Target, exonuclease SbcC from Microbacterium (possibly a single domain of it): MNTTPITVSVATIEGMHLARLVDDFMEVLRDSEQDDPGVARLTPNAYPDDDDASAAFASATRADLLDRRLHDARTVRASLQMFDPDAEVTDADARIPRDVVVRRDHVDAWLRTLTAIRLVIATRLGITDDEPDVGGDGQAVYDWLGYRLELLIEAVDESDADALR

Starting binder, a 75-residue minibinder: MSRRAAYLEVDLYFEYFERAIRYLLKGDGEEDAERFIDRAKEAVEEMIERGESVEEIIAFLDSLLAAFLDARRRR

Here is the predicted structure of the unmutated complex.
Amino acid sequence: MNTTPITVSVATIEGMHLARLVDDFMEVLRDSEQDDPGVARLTPNAYPDDDDASAAFASATRADLLDRRLHDARTVRASLQMFDPDAEVTDADARIPRDVVVRRDHVDAWLRTLTAIRLVIATRLGITDDEPDVGGDGQAVYDWLGYRLELLIEAVDESDADALR
Amino acid sequence: MSRRAAYLEVDLYFEYFERAIRYLLKGDGEEDAERFIDRAKEAVEEMIERGESVEEIIAFLDSLLAAFLDARRRR
């Protein structure tokens, strides 16, 4: 079994942005109500109009799922602890690359968290390219997170391929 | 309508989707991964045929991946 950590290089400004996105996402999860469309998309859609006990079960299941997503987000945030999203940095310092080390047993938490953030952004954008962003340029953030996900899985694949040689 | 130019981003994102699914089922579900990927591919082709937007298709793939990751965690 390959246990080598995955190293992902990000510019300092990218790491700061990612840390801020994860912090904002954790706040959404803590303060979420069942009515938030972005949060509802992260939980099973188990509100059929039939009047049985499944509605009560779905509500208890939703709270458990959101709590587990919060745990995942904390795992991701801990890997980003070297970034202070509130720091003032010069343009030169912003470009300095930093290594983010992702443990193998944390990869699933990264995939779940970044994909969940993308779903929240997509819901709040209303599914158009020209909609206002969620915390800046929302479409650009959405696309950038997709790129980060692609790089993460490519790094995992490369590490696994090397282990099999 | 030119599928190549309008939906290039979908093709690229689908490569990520495939790799993520294969990673998640490595060792215990490789045949199921390929079946799931094939079904997702067919759904995407239908969405393209209906003229659904790039964003809708990518969000659909994100939704599938999120549901898959949640089901995996429950085990």

The site on the target is mostly helical. It offers nonpolar surface at V107, L111, L119, A122, L125, Y142, L149, I153 and V156, among basic residues such as R68, R69, R112 and R118 and acidic ones such as D108, D143 and E150.

All structures and binding outcomes here are computed predictions, and none is measured. Each trial changes the parent sequence, meaning the best design so far, and is compared with it. Substitutions always refer to the binder. The model cannot place the starting binder on the target with confidence.

## Trial 1: L12K, Y16L, A59I

L12K and Y16L lie in binder helix 1 and A59I in helix 3. Without a reliable starting pose, the old residues have no assignable contacts. The variant is far more likely to bind, by the model, and becomes the parent sequence.

K12 forms a salt bridge with target D143, L16 rests against target G146, L149 and E150, and I59 meets target R41 and A122. A charge pair and nonpolar contacts on both helices plausibly settle the pose, though this trial cannot divide the credit.

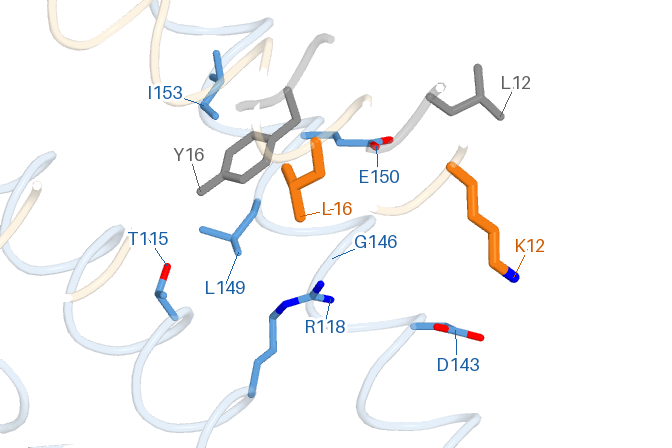
Y16L and L12K near target D143, G146, L149 and E150, with old side chains gray, new ones orange and target residues blue. Only one of the repeated predictions is pictured each time, with dashes for its possible hydrogen bonds; the text goes by what most predictions agree on, which may be fewer bonds.

## Trial 2: I58S

I58 in helix 3 lies against target Y142. With serine there, predicted binding is about the same, and the parent sequence stays. S58 still touches Y142 and adds a hydrogen bond to it, which may offset the smaller nonpolar surface.

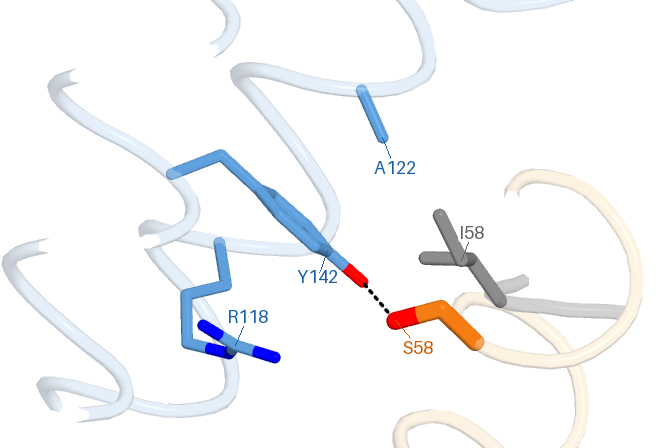
I58S beside target R118, A122 and Y142.

## Trial 3: D70L

D70L replaces a helix 3 aspartate that forms a salt bridge with target R69. The result is a large predicted loss, and the binder no longer has a dependable pose. Leucine cannot pair with arginine, so the acid probably matters for holding this end of the helix against a basic patch.

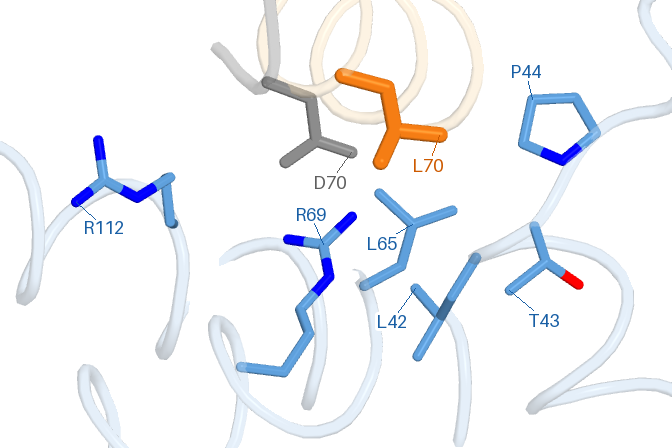
D70L with target P44, R69 and R112 among the surrounding residues.

## Trial 4: Y13I

Y13 in helix 1 hydrogen-bonds to target Q139 and D143 and leans on target Y142. Isoleucine here is strongly disfavored by the calculation.

I13 keeps the Y142 contact but makes no hydrogen bonds, and binder E9 now sits near the like charge of target D143. The likeliest cost is the loss of a polar group that can engage this part of the site.

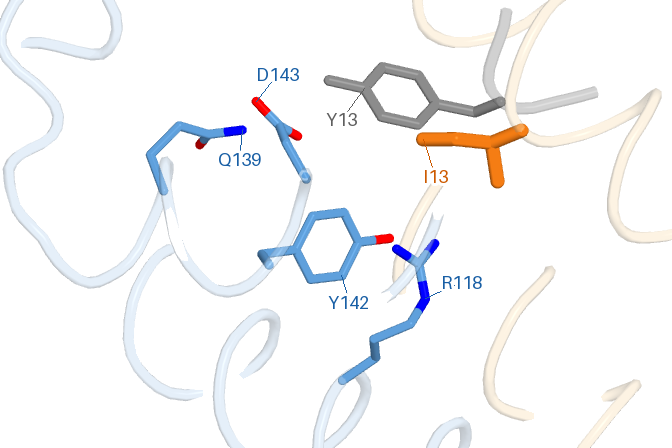
Y13I among target R118, Q139, Y142 and D143.

## Trial 5: I58T

I58T puts a smaller, polar, still branched residue where isoleucine touches target Y142. The prediction is essentially unchanged, and the parent sequence keeps I58. T58 maintains the contact. Taken with the serine result, this suggests that position 58 does not need a large hydrophobic side chain.

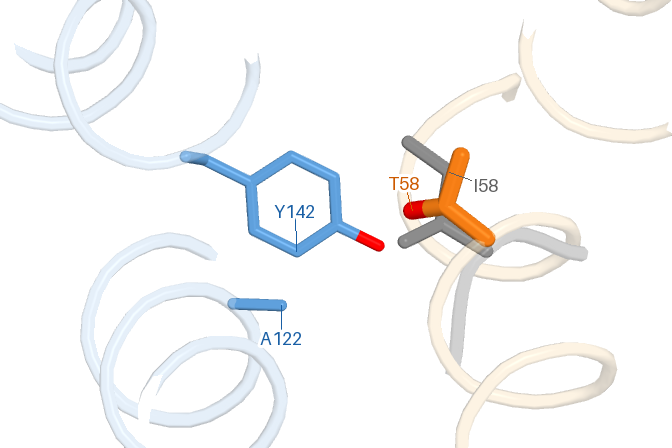
I58T next to target A122 and Y142.

## Trial 6: Y23L, L65Q, R73Y

Y23 in helix 1 covers target V107, L111, I153 and V156, and L65 in helix 3 touches target T115. Loop residue R73 pairs with target D72 and lies against target R68 and R112, close to their positive charges and that of target R69. The triple variant is a far poorer predicted binder.

No reliable pose remains. Reduced coverage of the nonpolar patch, a polar residue at 65 or the missing salt bridge could each contribute.

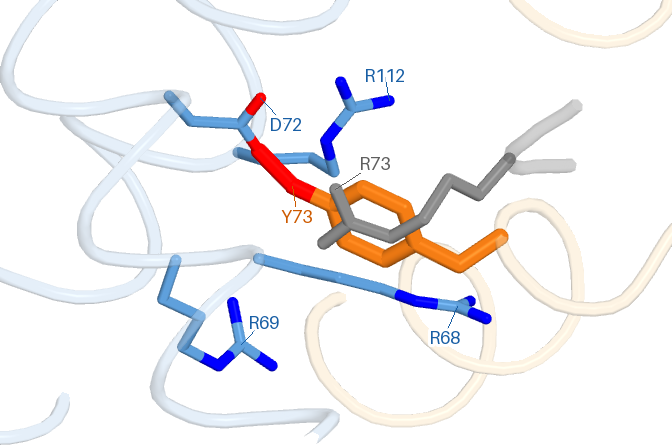
R73Y near target R68, R69, D72 and R112.

## Trial 7: L16V, L65P, R75E

L16 contacts target G146, L149 and E150, L65 contacts target T115, and the terminal R75 has no steady partner. Together the substitutions make the binder much less likely to bind, by the model, and leave its placement uncertain.

Proline tends to break helices and valine has less reach than leucine. Both are reasonable suspects, but neither is tested alone.

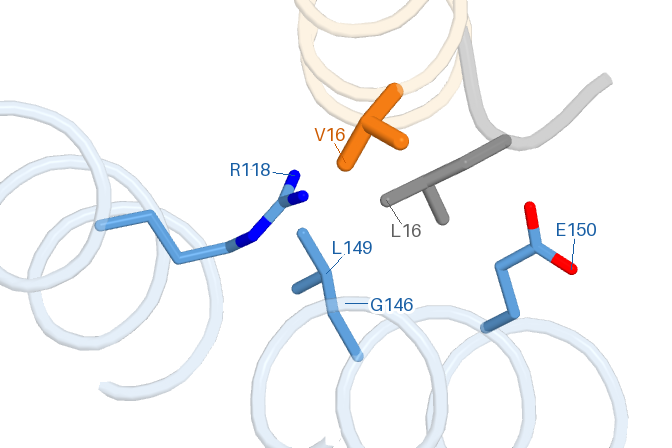
L16V facing target G146, L149 and E150.

## Trial 8: K12Y

K12Y exchanges the lysine paired with target D143 for a neutral aromatic residue. The variant is predicted to bind far more weakly, with no trustworthy pose. This single change suggests that the salt bridge is an important anchor, consistent with the uncertain placement of the starting binder, which has leucine here.

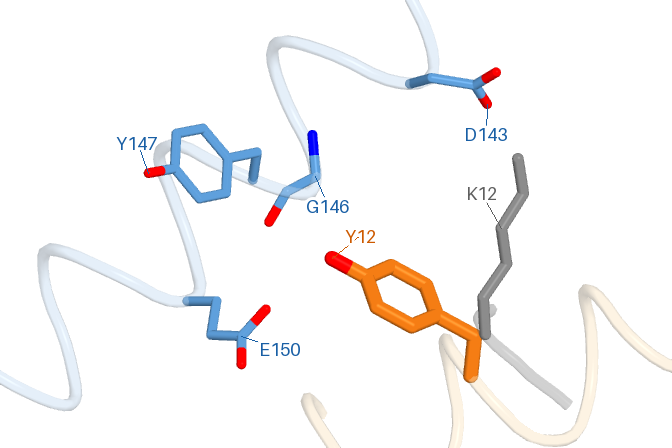
K12Y near target D143, G146, Y147 and E150.

## Trial 9: A20K

A20 in helix 1 only grazes target I153. Lysine in its place brings a large predicted loss, and the model cannot settle on a complex. A long, charged side chain is probably hard to accommodate beside this nonpolar surface, where it would give up water without an obvious partner.

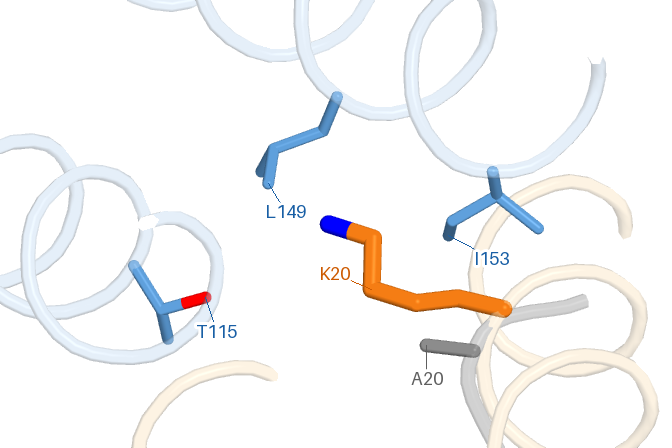
A20K laid onto the parent sequence's pose, with target T115, L149 and I153.

## Trial 10: A20F, D62E, L65M

A20 sits at the edge of target I153, and L65 touches target T115. D62 in helix 3 contacts target L119 and Y142, hydrogen-bonding to the latter. The combination is disfavored by the calculation.

F20 reaches target L111 and I153, E62 adds a salt bridge with target R118, and binder R19 gains one with target E154. However, M65 hardly reaches T115, and binder Y23 loses target V107. Disturbed packing may outweigh the added contacts, with no single substitution clearly responsible.

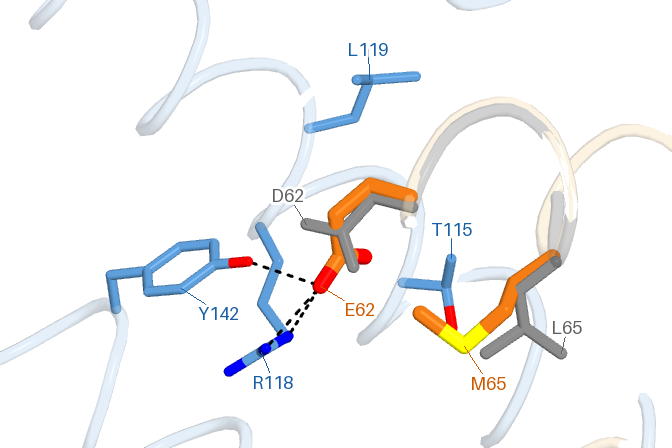
D62E and L65M with target T115, R118, L119 and Y142.

## Trial 11: L65F

L65F changes only the leucine resting on target T115. By the model, the variant is much less likely to bind, and it has no well-defined pose. Since phenylalanine is also hydrophobic, the problem is probably shape: a rigid ring may not fit the space that leucine fills.

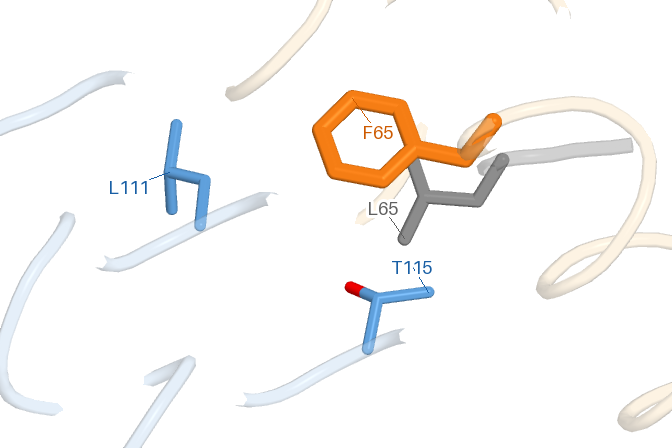
L65F beside target L111 and T115.

## Trial 12: L16Y, I59M, R73Q

L16Y restores the starting residue opposite target G146, L149 and E150. I59 touches target R41 and A122, while R73 pairs with target D72 amid several arginines. The variant is a poorer predicted binder.

Y16 contacts target L149, E150 and I153 but not G146. M59 extends to target I127 and T128, and Q73 trades the salt bridge for a hydrogen bond. Binder Y13 shifts toward target R118, losing its Y142 packing and D143 hydrogen bond, and binder Y23 loses target L111. The larger residue at 16 may displace helix 1, though the other substitutions could share the cost.

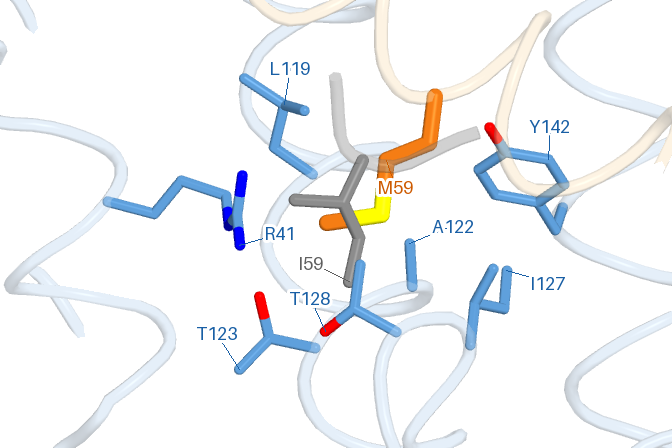
I59M among target R41, A122, I127 and T128.

## Trial 13: E55Q, L69K, R72N

All three positions are in helix 3. E55 has no steady contact, L69 lies against target L111 and R112, and R72 forms a salt bridge with target D108. The predicted loss is large, and no pose is convincing.

Lysine would bring positive charge toward target R112, and asparagine gives up the charge pair with D108. Either could account for the result.

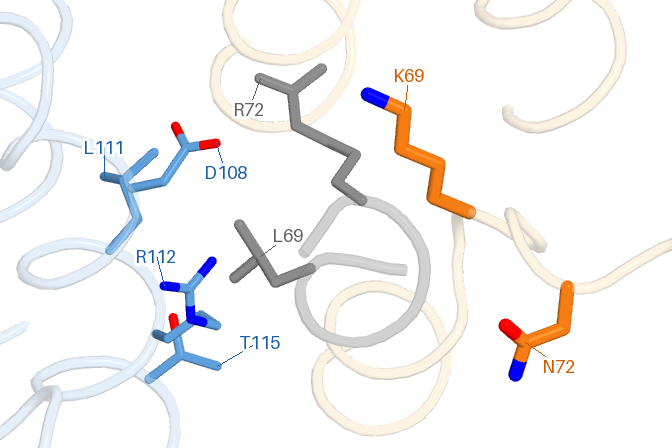
L69K and R72N laid onto the parent sequence's pose, with target D108, L111, R112 and T115.

## Trial 14: D62R, L65T, L69F

These substitutions run along one face of helix 3, where D62 meets target L119 and Y142, L65 meets target T115, and L69 meets target L111 and R112. The calculation strongly disfavors the variant and gives it no reliable placement. Charge reversal near target R118 is one possible cause, and the altered shapes at both leucine positions are another.

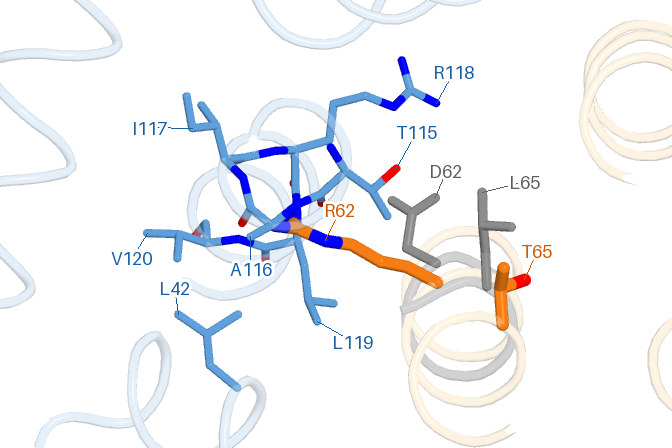
D62R and L65T laid onto the parent sequence's pose, near target T115, R118 and L119.

## Trial 15: E55I

E55I replaces a helix 3 glutamate that makes no lasting contact with the target. The variant is predicted to bind more tightly and becomes the parent sequence.

I55 packs against target L125. The gain likely comes from extending the nonpolar face of the helix beyond binder I59 while leaving the established anchors in place.

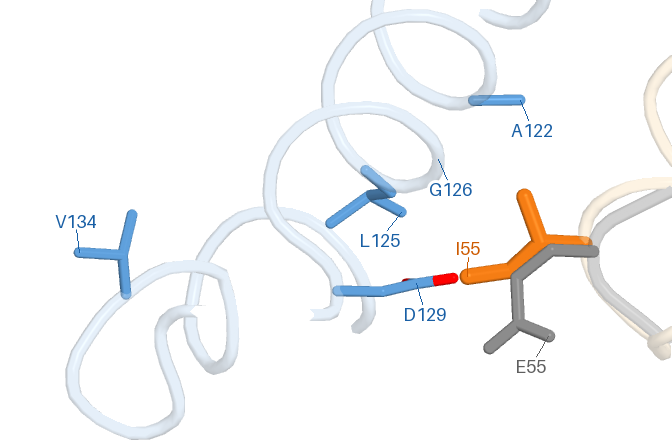
E55I near target A122, L125, G126 and D129.

## Trial 16: R72K

R72K swaps one basic residue for another opposite target D108. Predicted binding holds about level, and the parent sequence retains R72. K72 forms the same salt bridge, suggesting that positive charge matters more here than the group carrying it.

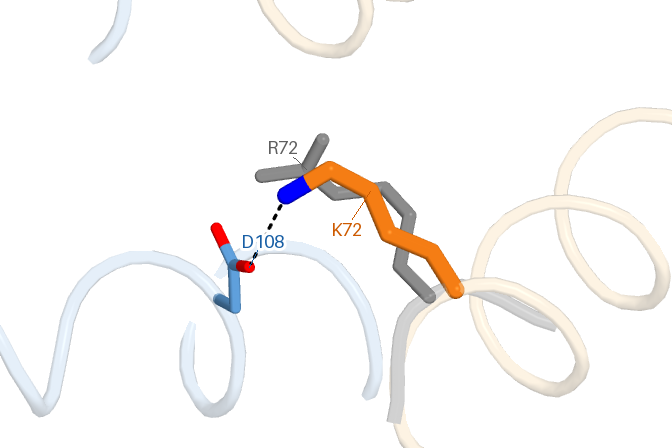
R72K opposite target D108.

## Trial 17: Y13N

In the parent sequence, Y13 hydrogen-bonds to target Q139 and D143 and lies against target Y142 and D143. Asparagine is about equally favored by the calculation, and the substitution is not carried forward.

N13 touches Y142 and hydrogen-bonds to it and to target R118. Binder E9 gains a hydrogen bond to Q139, and binder I55 reaches target A122. E9 also approaches D143, as it does with Y13I, so that repulsion alone is unlikely to explain the isoleucine result. Hydrogen bonding at 13 appears more important than the ring.

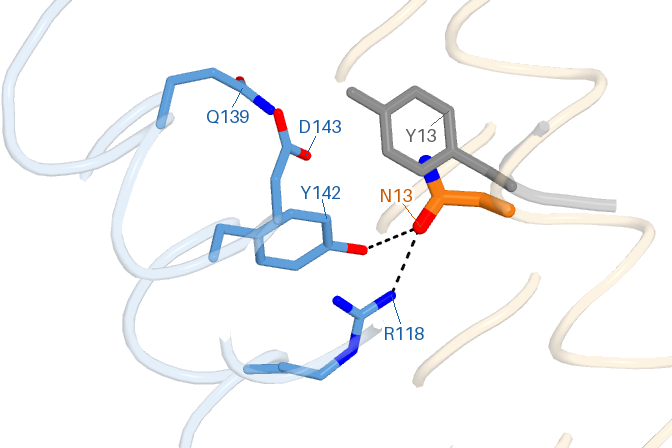
Y13N among target R118, Q139, Y142 and D143.

## The resulting design

The best design comes from trial 15 and carries L12K, Y16L, E55I and A59I. It is a far better predicted binder than the start, with a confidently modelled interface.

Final binder: MSRRAAYLEVDKYFELFERAIRYLLKGDGEEDAERFIDRAKEAVEEMIERGESVIEIIIFLDSLLAAFLDARRRR

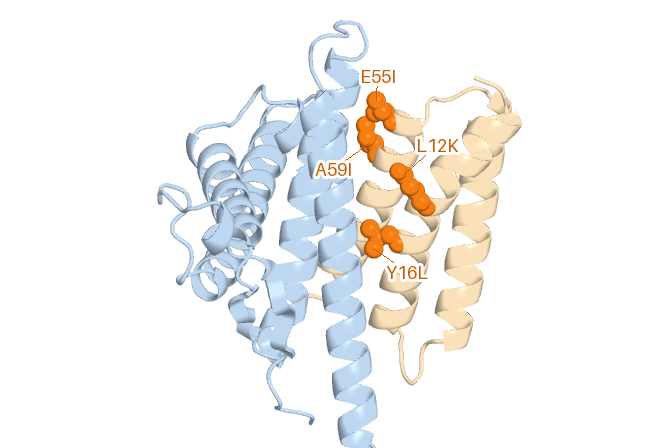
The final complex, with the target pale blue, the binder pale orange and side chains that differ from the start as orange spheres.

## What this target wants

On binder helix 1, the predictions favor lysine at 12 to pair with target D143, and a hydrogen-bonding residue, tyrosine or asparagine, at 13. Leucine at 16 and tyrosine at 23 cover nonpolar surface, although their support comes from combined substitutions. Alanine is favored over lysine at 20. Binder R19 pairs with target E150, and binder K26 with target D157 and D160, but neither position is tested.

On helix 3, they favor isoleucine at 55 against target L125, leucine at 65 against target T115, and an acid at 70 for target R69. Binder I59, D62 and L69, with R73 in the following loop, also line the interface, though none is varied alone. Position 72 accepts arginine or lysine opposite target D108, and position 58 tolerates small polar residues.

The predictions argue against removing the charge pairs at 12 and 70, putting a purely nonpolar residue at 13, or introducing lysine at 20 or a ring at 65. They favor adding nonpolar contact at the edge of the interface while preserving the fit at its center.